# Fitting a minibinder to BET3

The binder covered a largely helical surface of the fungal trafficking protein particle complex subunit BET3, where hydrophobic side chains lay among charged ones beside a loop.

Target sequence: MVLQLVKDYEDYDLVNKQLETMGYNTGMRLIDDFLARTQLKSASCKEFRTVMEIVAKVGFKMYLNIVPTETFTDDKHCTLTLVENPLAENVELPQQAIREGLWYSSWYCGVLKGALEMVQLEVNVSFLSDVLRGDETTELQVELVRILDEQVPVNDD

Starting binder, 89 residues: SNMSKESKKLEEEIIKEIEDFIENSLAEPSEKEVMKDVKKILKGFFALIANLPSKKLRKGLLKDIKEFLKAIKKEAKKRRKRRKKRKKK

Folding the sequences together gives this model.
């Protein structure tokens, strides 16, 4: 029993980890595109609250056409509440996969980590709930771990 | 355009790789079931990608998906070898 359960979860755990890795790479690409489209400077904003407001009100709108509600419980914790999960529009997952630990929306966690790291914010991202897993809402928690120092450019003109 | 044809070709290659994996007699039944779910997930990403505003983003994400699939297949092979070693004991 225990050995079989470990093996089953390892298979979907691998999928979850690779979804997050894929999201991380996507997030880095999104920031390059975002800055080009909005003319914002990456070095101009290091405030976690300000960045999360831009992510929620501009970033999600631009790429997913939704505007999550951001809620701050303190200066290091932001919850994003999504009215709908765009990943759910074209996917119906078997209940067996969900029971065996598939977190298809792990991609969002990667996207936020990769995008925020590109603007010098190291975060942890996890789901509080997801409609794709049968919950009533989709909620992400973003925890600021640290602000990353940027190396001074060699040509400081 | 050439970029649109290239993107569709990449999507077809990804789906074919999954289908070949599912039909591979060396893959265990549990691996085949996981890959069927991966196929569903990736088709959902293709739909999401089609709505991204930049061709460069769409192409980049398709390449990331191909790397995702490569990583899944590589790890599945490693786990199969570990299971065979355990059964020999």
């Amino acid at each position: 029993m225990v050995l079989q359960l470990v093996k089953d979860y390892e298979d979907y755990d691998l999928v979850n980890k690779q979804l997050e890795t894929m999201g991380y790479n996507t997030g880095m690409r999104l920031i390059d595109d975002f800055l080009a489209r909005t003319q914002l400077k990456s070095a101009s904003c290091k405030e976690f609250r300000t960045v999360m407001e831009i992510v929620a009100k501009v970033g999600f709108k631009m790429y997913l056409n939704i505007v999550p509600t951001e809620t701050f419980t303190d200066d290091k914790h932001c919850t994003l509440t999504l009215v709908e999960n765009p990943l759910a529009e074209n996917v119906e997952l078997p209940q067996q996969a969900i029971r065996e630990g598939l977190w298809y929306s792990s991609w969002y966690c990667g996207v936020l980590k990769g995008a925020l790291e590109m603007v010098q914010l190291e975060v942890n991202v996890s789901f509080l709930s997801d409609v794709l897993r049968g919950d009533e809402t989709t909620e992400l928690q973003v925890e600021l771990v640290r602000i990353l120092d940027e190396q001074v450019p060699v040509n400081d003109d | 355009s050439n970029m649109s044809k290239e993107s569709k070709k990449l999507e077809e290659e990804i789906i074919k790789e999954i289908e070949d994996f599912i039909e591979n007699s060396l893959a265990e039944p549990s691996e085949k079931e996981v890959m069927k779910d991966v196929k569903k997930i990736l088709k959902g990403f293709f739909a999401l990608i089609a709505n991204l505003p930049s061709k460069k983003l769409r192409k980049g994400l398709l390449k990331d998906i191909k790397e995702f699939l490569k990583a899944i297949k590589k790890e599945a092979k490693k786990r199969r070898k570990r299971r065979k070693k355990r059964k020999k004991k």

The binder's second and third helices and their connecting loop formed the interface. All structures and binding outcomes here were computed, not measured.

## Around target Arg29 and Pro94

D64F + A71Q replaced binder Asp64, salt-bridged to target Arg29, and Ala71, which touched target Gln18. The predicted effect on affinity was severely detrimental, so the starting design remained the current lead. Phe64 lay against target Asn25, Thr26 and Arg29, and Gln71 still met Gln18. Removing Arg29's charged partner was a plausible cost.

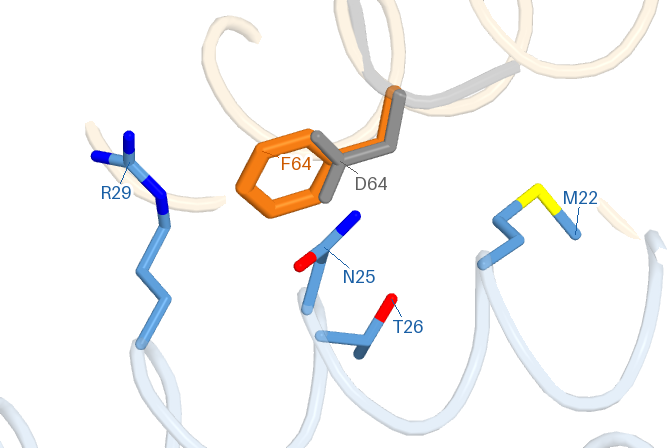
D64F near target Asn25, Thr26 and Arg29, with the old side chain gray, the new one orange and target residues blue. The close-ups each come from a single predicted structure, whose polar contacts are dashed; a bond that most other predictions lack is treated as absent in the text.

S30K + K40I changed binder Ser30, which had no stable contact, and Lys40, which grazed the target loop around Pro94. With these mutations, binding was predicted to improve, and the variant became the current lead. Lys30 formed a salt bridge with target Glu100 and touched Asp11, while Ile40 rested on Pro94. Either could have helped: lysine complements acidic residues, and isoleucine suits proline's nonpolar ring.

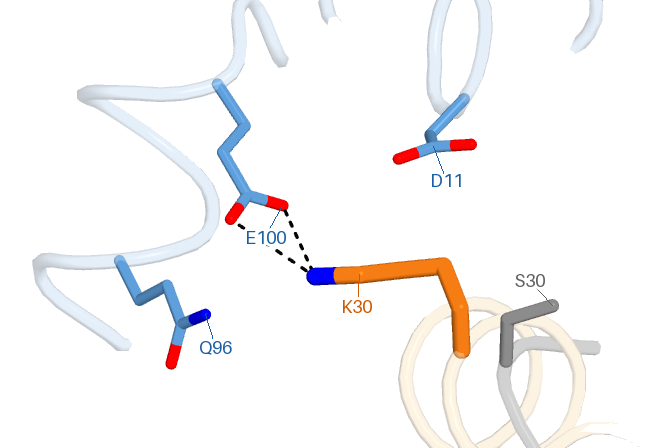
S30K with target Asp11 and Glu100.

I40E + K63Q + L69Q altered binder Ile40 on target Pro94, Lys63 near the like-charged target Arg29, and Leu69, which had no regular partner. Modelled binding was weaker than the current lead's. Glu40 only brushed the loop, and neither glutamine engaged the target. Losing the proline contact may have outweighed any relief of repulsion.

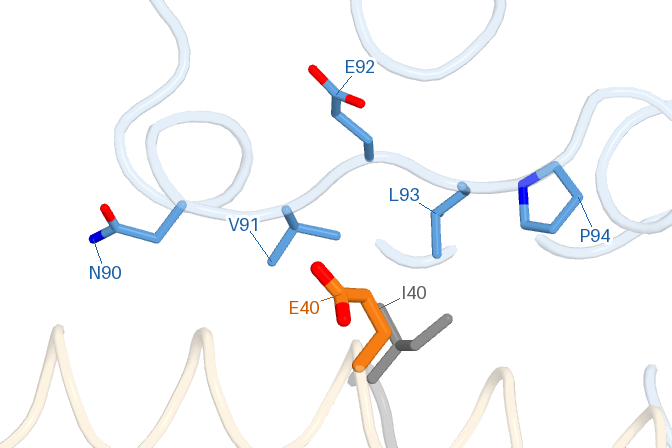
I40E beside target Val91 through Pro94.

K30Y + S54Y + G60W + L61W put aromatics in place of binder Lys30, paired with target Glu100; Ser54, hydrogen-bonded to Asp33; Gly60, whose backbone bonded to Arg29; and Leu61, against Met22. Predicted binding fell sharply. Tyr30 hardly reached the target, while the other rings met target Asp33, Arg29 and Trp107. The added bulk apparently could not replace the lost polar interactions.

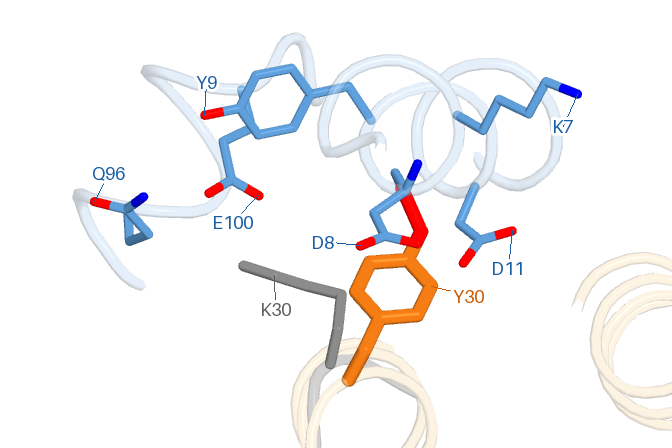
K30Y near target Asp8, Tyr9 and Glu100.

## The patch around target Trp107

D37V + F45Y + I65V changed binder Asp37, which hydrogen-bonded to target Tyr12 and touched Pro94; Phe45, nestled among target Leu19, Met22, Leu87, Tyr104 and Trp107; and Ile65, just reaching Met22. This was probably a better binder, by prediction, and it became the current lead. Val37 met target Tyr12, Pro94 and Ala97, and Val65 settled on Met22. Tyr45 kept Met22 and Trp107 while hydrogen-bonding to Trp107 and, through a backbone interaction, Tyr104. Nonpolar packing and new hydrogen bonds may both have contributed.

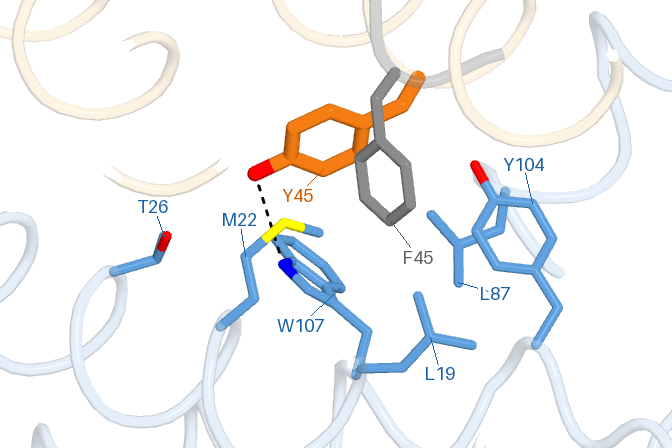
F45Y among target Met22, Tyr104 and Trp107.

V34A + Y45F + P53V + G60L altered binder Val34 on target Tyr12, Tyr45 at Trp107, Pro53 against Arg37 and Tyr63, and Gly60 by Arg29. The variant behaved as a badly compromised binder in the prediction. Ala34 and Leu60 kept their neighbors, but Phe45 made no hydrogen bonds, Val53 lost target Arg37, and binder Lys30 lost its salt bridge. The missing hydroxyl was one suspect among several.

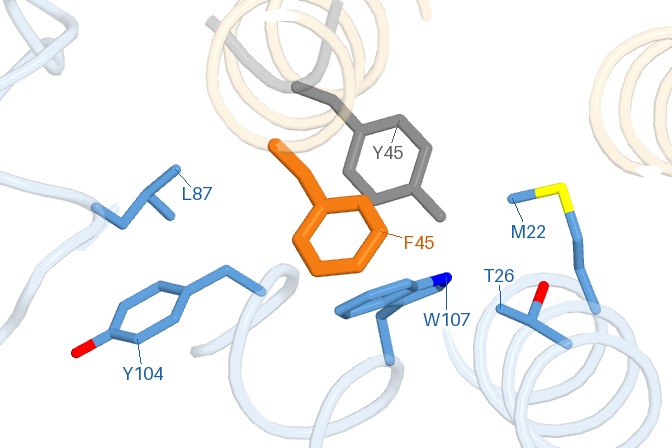
Y45F with target Met22, Tyr104 and Trp107.

## The edges of the site

A27D + N51K + E67N + A76F changed binder residues that all lacked lasting target contacts. The computed effect on affinity was beneficial, and this became the current lead. Lys51 formed a salt bridge with target Glu89, and Phe76 covered target Leu14; Asp27 and Asn67 remained unengaged. The gain plausibly came from extending the interface with matching chemistry.

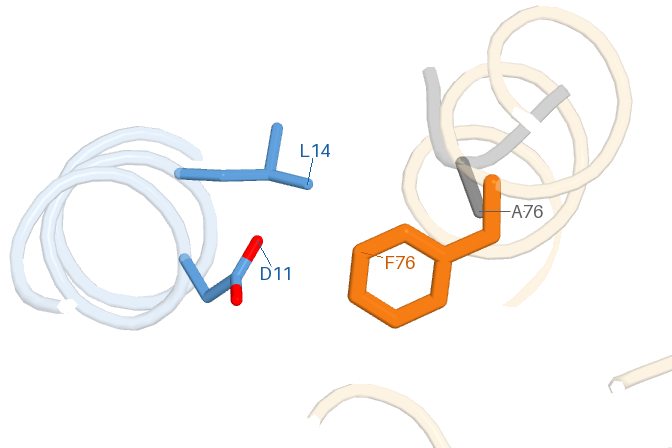
A76F near target Asp11 and Leu14.

V38M + I40W + G44N + L52V replaced binder Val38 on target Val15, Ile40 on Pro94, Gly44 skirting Asn90 and Tyr104, and Leu52 on Tyr63. With these introduced, binding was expected to weaken greatly. Met38 kept Val15, Trp40 spread across target Val91 through Pro94, and Asn44 reached Val91. However, Val52 and binder Pro53 both lost Tyr63. Bulk against the target loop may have unseated neighboring contacts.

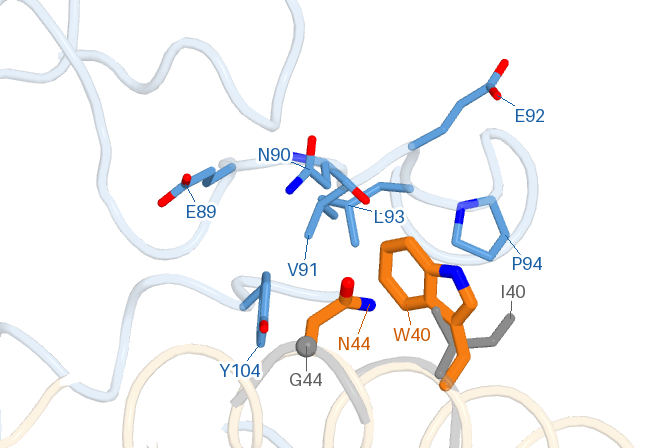
I40W and G44N along target Asn90 through Pro94.

V34K + V37I + L48V + P53E changed binder Val34 on target Asp11 and Tyr12, Val37 on Tyr12, Pro94 and Ala97, Leu48 on Leu64 and Pro86, and Pro53 on Arg37 and Tyr63. Predicted binding was weaker than the current lead's. Lys34 and Glu53 formed salt bridges with target Asp11 and Arg37, respectively, and Ile37 kept its partners. The shorter Val48 made only glancing contact, and binder Lys30 lost Glu100, so the new charge pairs perhaps failed to compensate.

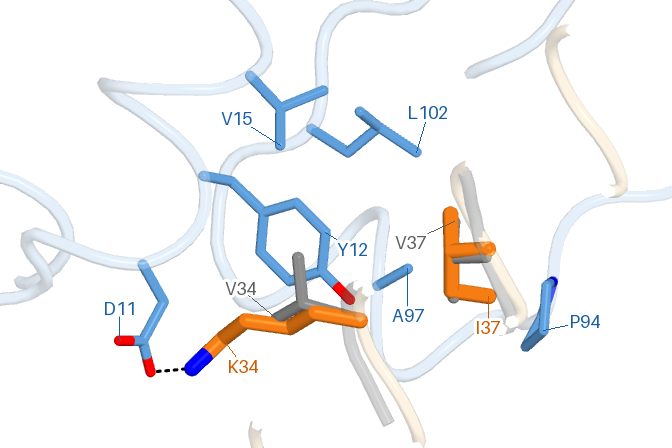
V37I and V34K with target Asp11, Tyr12, Pro94 and Ala97.

## The target's Met22 helix and its neighbors

V37W + K51V + D64E altered binder Val37 by target Tyr12 and Pro94, Lys51 paired with Glu89, and Asp64, bonded to Thr26 and Arg29. Modelled binding moved downward. Trp37 kept the same partners, and Glu64 retained the Arg29 salt bridge while hydrogen-bonding to target Asn25 instead of Thr26. Val51 lost Glu89, a possible cost, and the bulky tryptophan may explain why binder Val38 and Ile40 lost contacts.

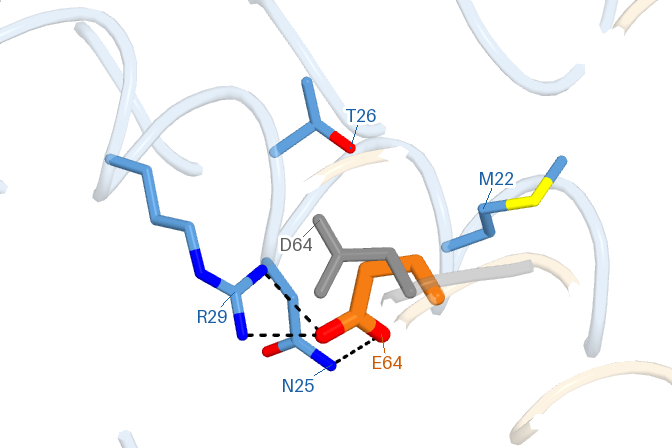
D64E with target Asn25, Thr26 and Arg29.

L48N + D64N + V65A + F68D replaced binder Leu48 on target Leu64 and Pro86, Asp64 at Arg29, Val65 on Met22, and Phe68 across Gln18, Leu19 and Met22. The prediction pointed to a much poorer binder. Asn48 shifted to target Leu87 and Asn90, Asn64 held Arg29 without a salt bridge, Ala65 lost contact, and Asp68 retained only Met22. Stripping nonpolar cover from hydrophobic target residues was a likely cause.

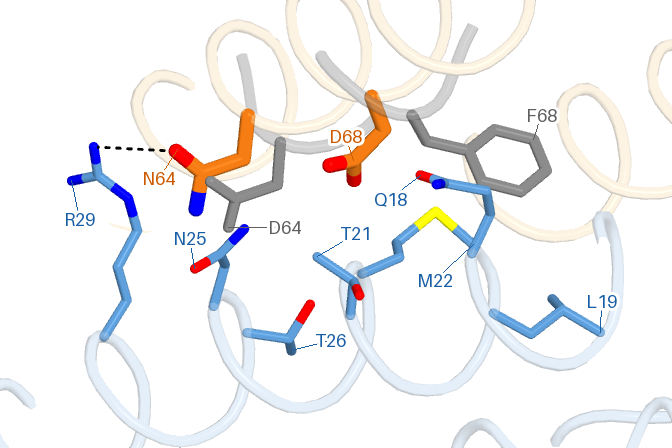
D64N and F68D along target Gln18, Met22 and Arg29.

A47T + L57Y + F68M changed binder Ala47 on target Asn90, Leu57 among Arg29, Leu30, Asp33 and Tyr63, and Phe68 over Leu19 and Met22. The variant behaved as a weaker binder in the model. Each new side chain kept its predecessor's partners, so those contacts did not explain the decline, although binder Gly60 and Asp64 lost hydrogen bonds nearby.

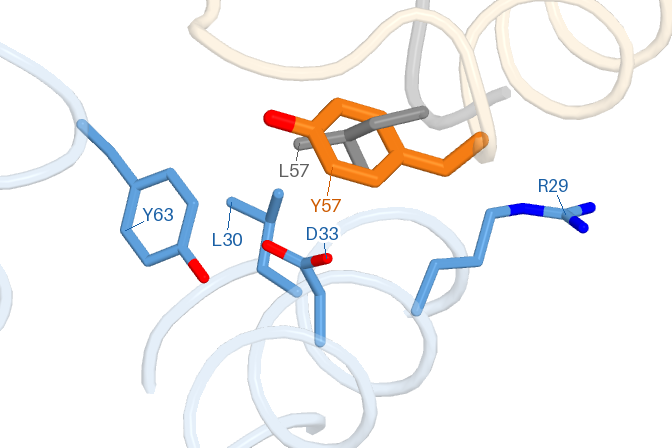
L57Y among target Arg29, Leu30, Asp33 and Tyr63.

A47Y + L57R + R79S revisited binder Ala47 and Leu57, with those same contacts, and removed Arg79, salt-bridged to target Asp11. The expected effect on affinity was detrimental. Tyr47 stayed on Asn90, and Ser79 found no partner. Arg57 paired with target Asp32 and Asp33 but left Leu30 and Tyr63, suggesting that charge was a poor substitute for leucine's fit.

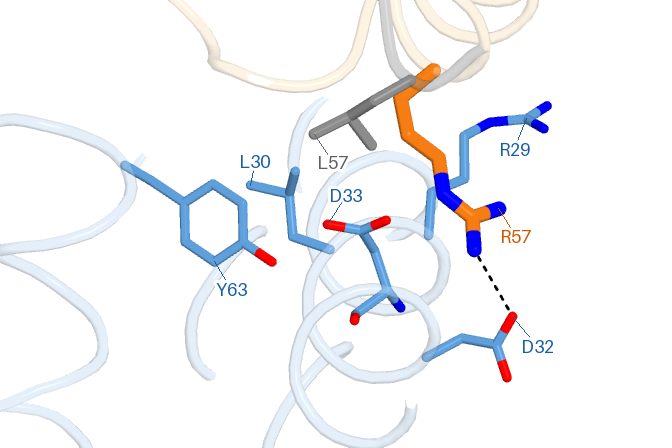
L57R with target Leu30, Asp32, Asp33 and Tyr63.

A47D + L48T + L52T + F68W altered binder Ala47 on target Asn90, Leu48 on Leu64 and Pro86, Leu52 on Tyr63, and Phe68 over Leu19 and Met22. With these changes, binding was predicted to weaken markedly. Asp47 kept Asn90, and Trp68 kept its partners while adding a hydrogen bond to target Gln18's backbone. Thr48 turned to Asn90 and Thr52 disengaged, so losing the leucines' hydrophobic packing probably mattered.

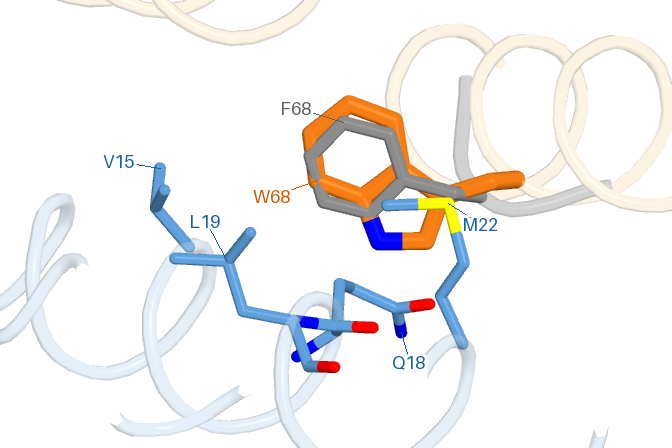
F68W over target Gln18, Leu19 and Met22.

I40K + Y45F + K51N + F76A restored starting residues in place of binder Ile40 on target Pro94, Tyr45 at Trp107, Lys51 at Glu89, and Phe76 on Leu14. Computed binding was weaker than the current lead's. Lys40 still touched Pro94, and Phe45 packed broadly but lost the Trp107 hydrogen bond. Asn51 and Ala76 made no lasting contacts. This supported the value of the replaced residues as a group, without singling one out.

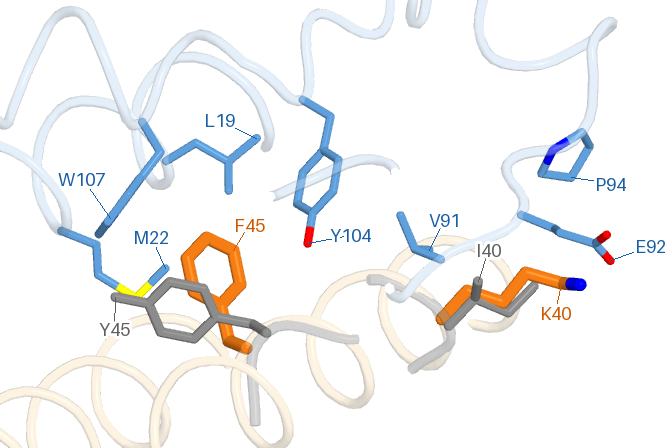
Y45F and I40K with target Trp107 and Pro94.

## What this surface asked of a binder

The best design carried A27D + S30K + D37V + K40I + F45Y + N51K + I65V + E67N + A76F. Its predicted binding was far better than the starting design's, with a confidently modelled interface.

Final binder: SNMSKESKKLEEEIIKEIEDFIENSLDEPKEKEVMKVVKIILKGYFALIAKLPSKKLRKGLLKDVKNFLKAIKKEFKKRRKRRKKRKKK

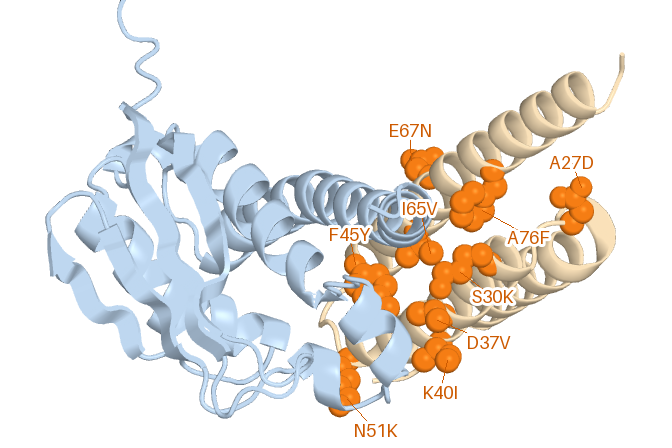
The final complex, with the target pale blue, the binder pale orange and side chains that differ from the start as orange spheres.

Mutations always came in groups, so individual preferences remained inferences. The predictions favored aromatics at binder positions 45, 68 and 76: a hydrogen-bonding tyrosine at target Trp107, and phenylalanines over Leu19 and Met22 and on Leu14. They favored leucines at binder 48, 52 and 57, covering target Leu64, Tyr63 and Leu30, and modest branched side chains at 37 and 40 against Pro94 and at 65 against Met22.

Around that packing, they favored binder Lys30, Lys51, Asp64 and Arg79 opposite target Glu100, Glu89, Arg29 and Asp11, respectively. They disfavored shortening those leucines or making them polar, crowding target Pro94 with tryptophan, and giving up hydrophobic contacts to gain salt bridges.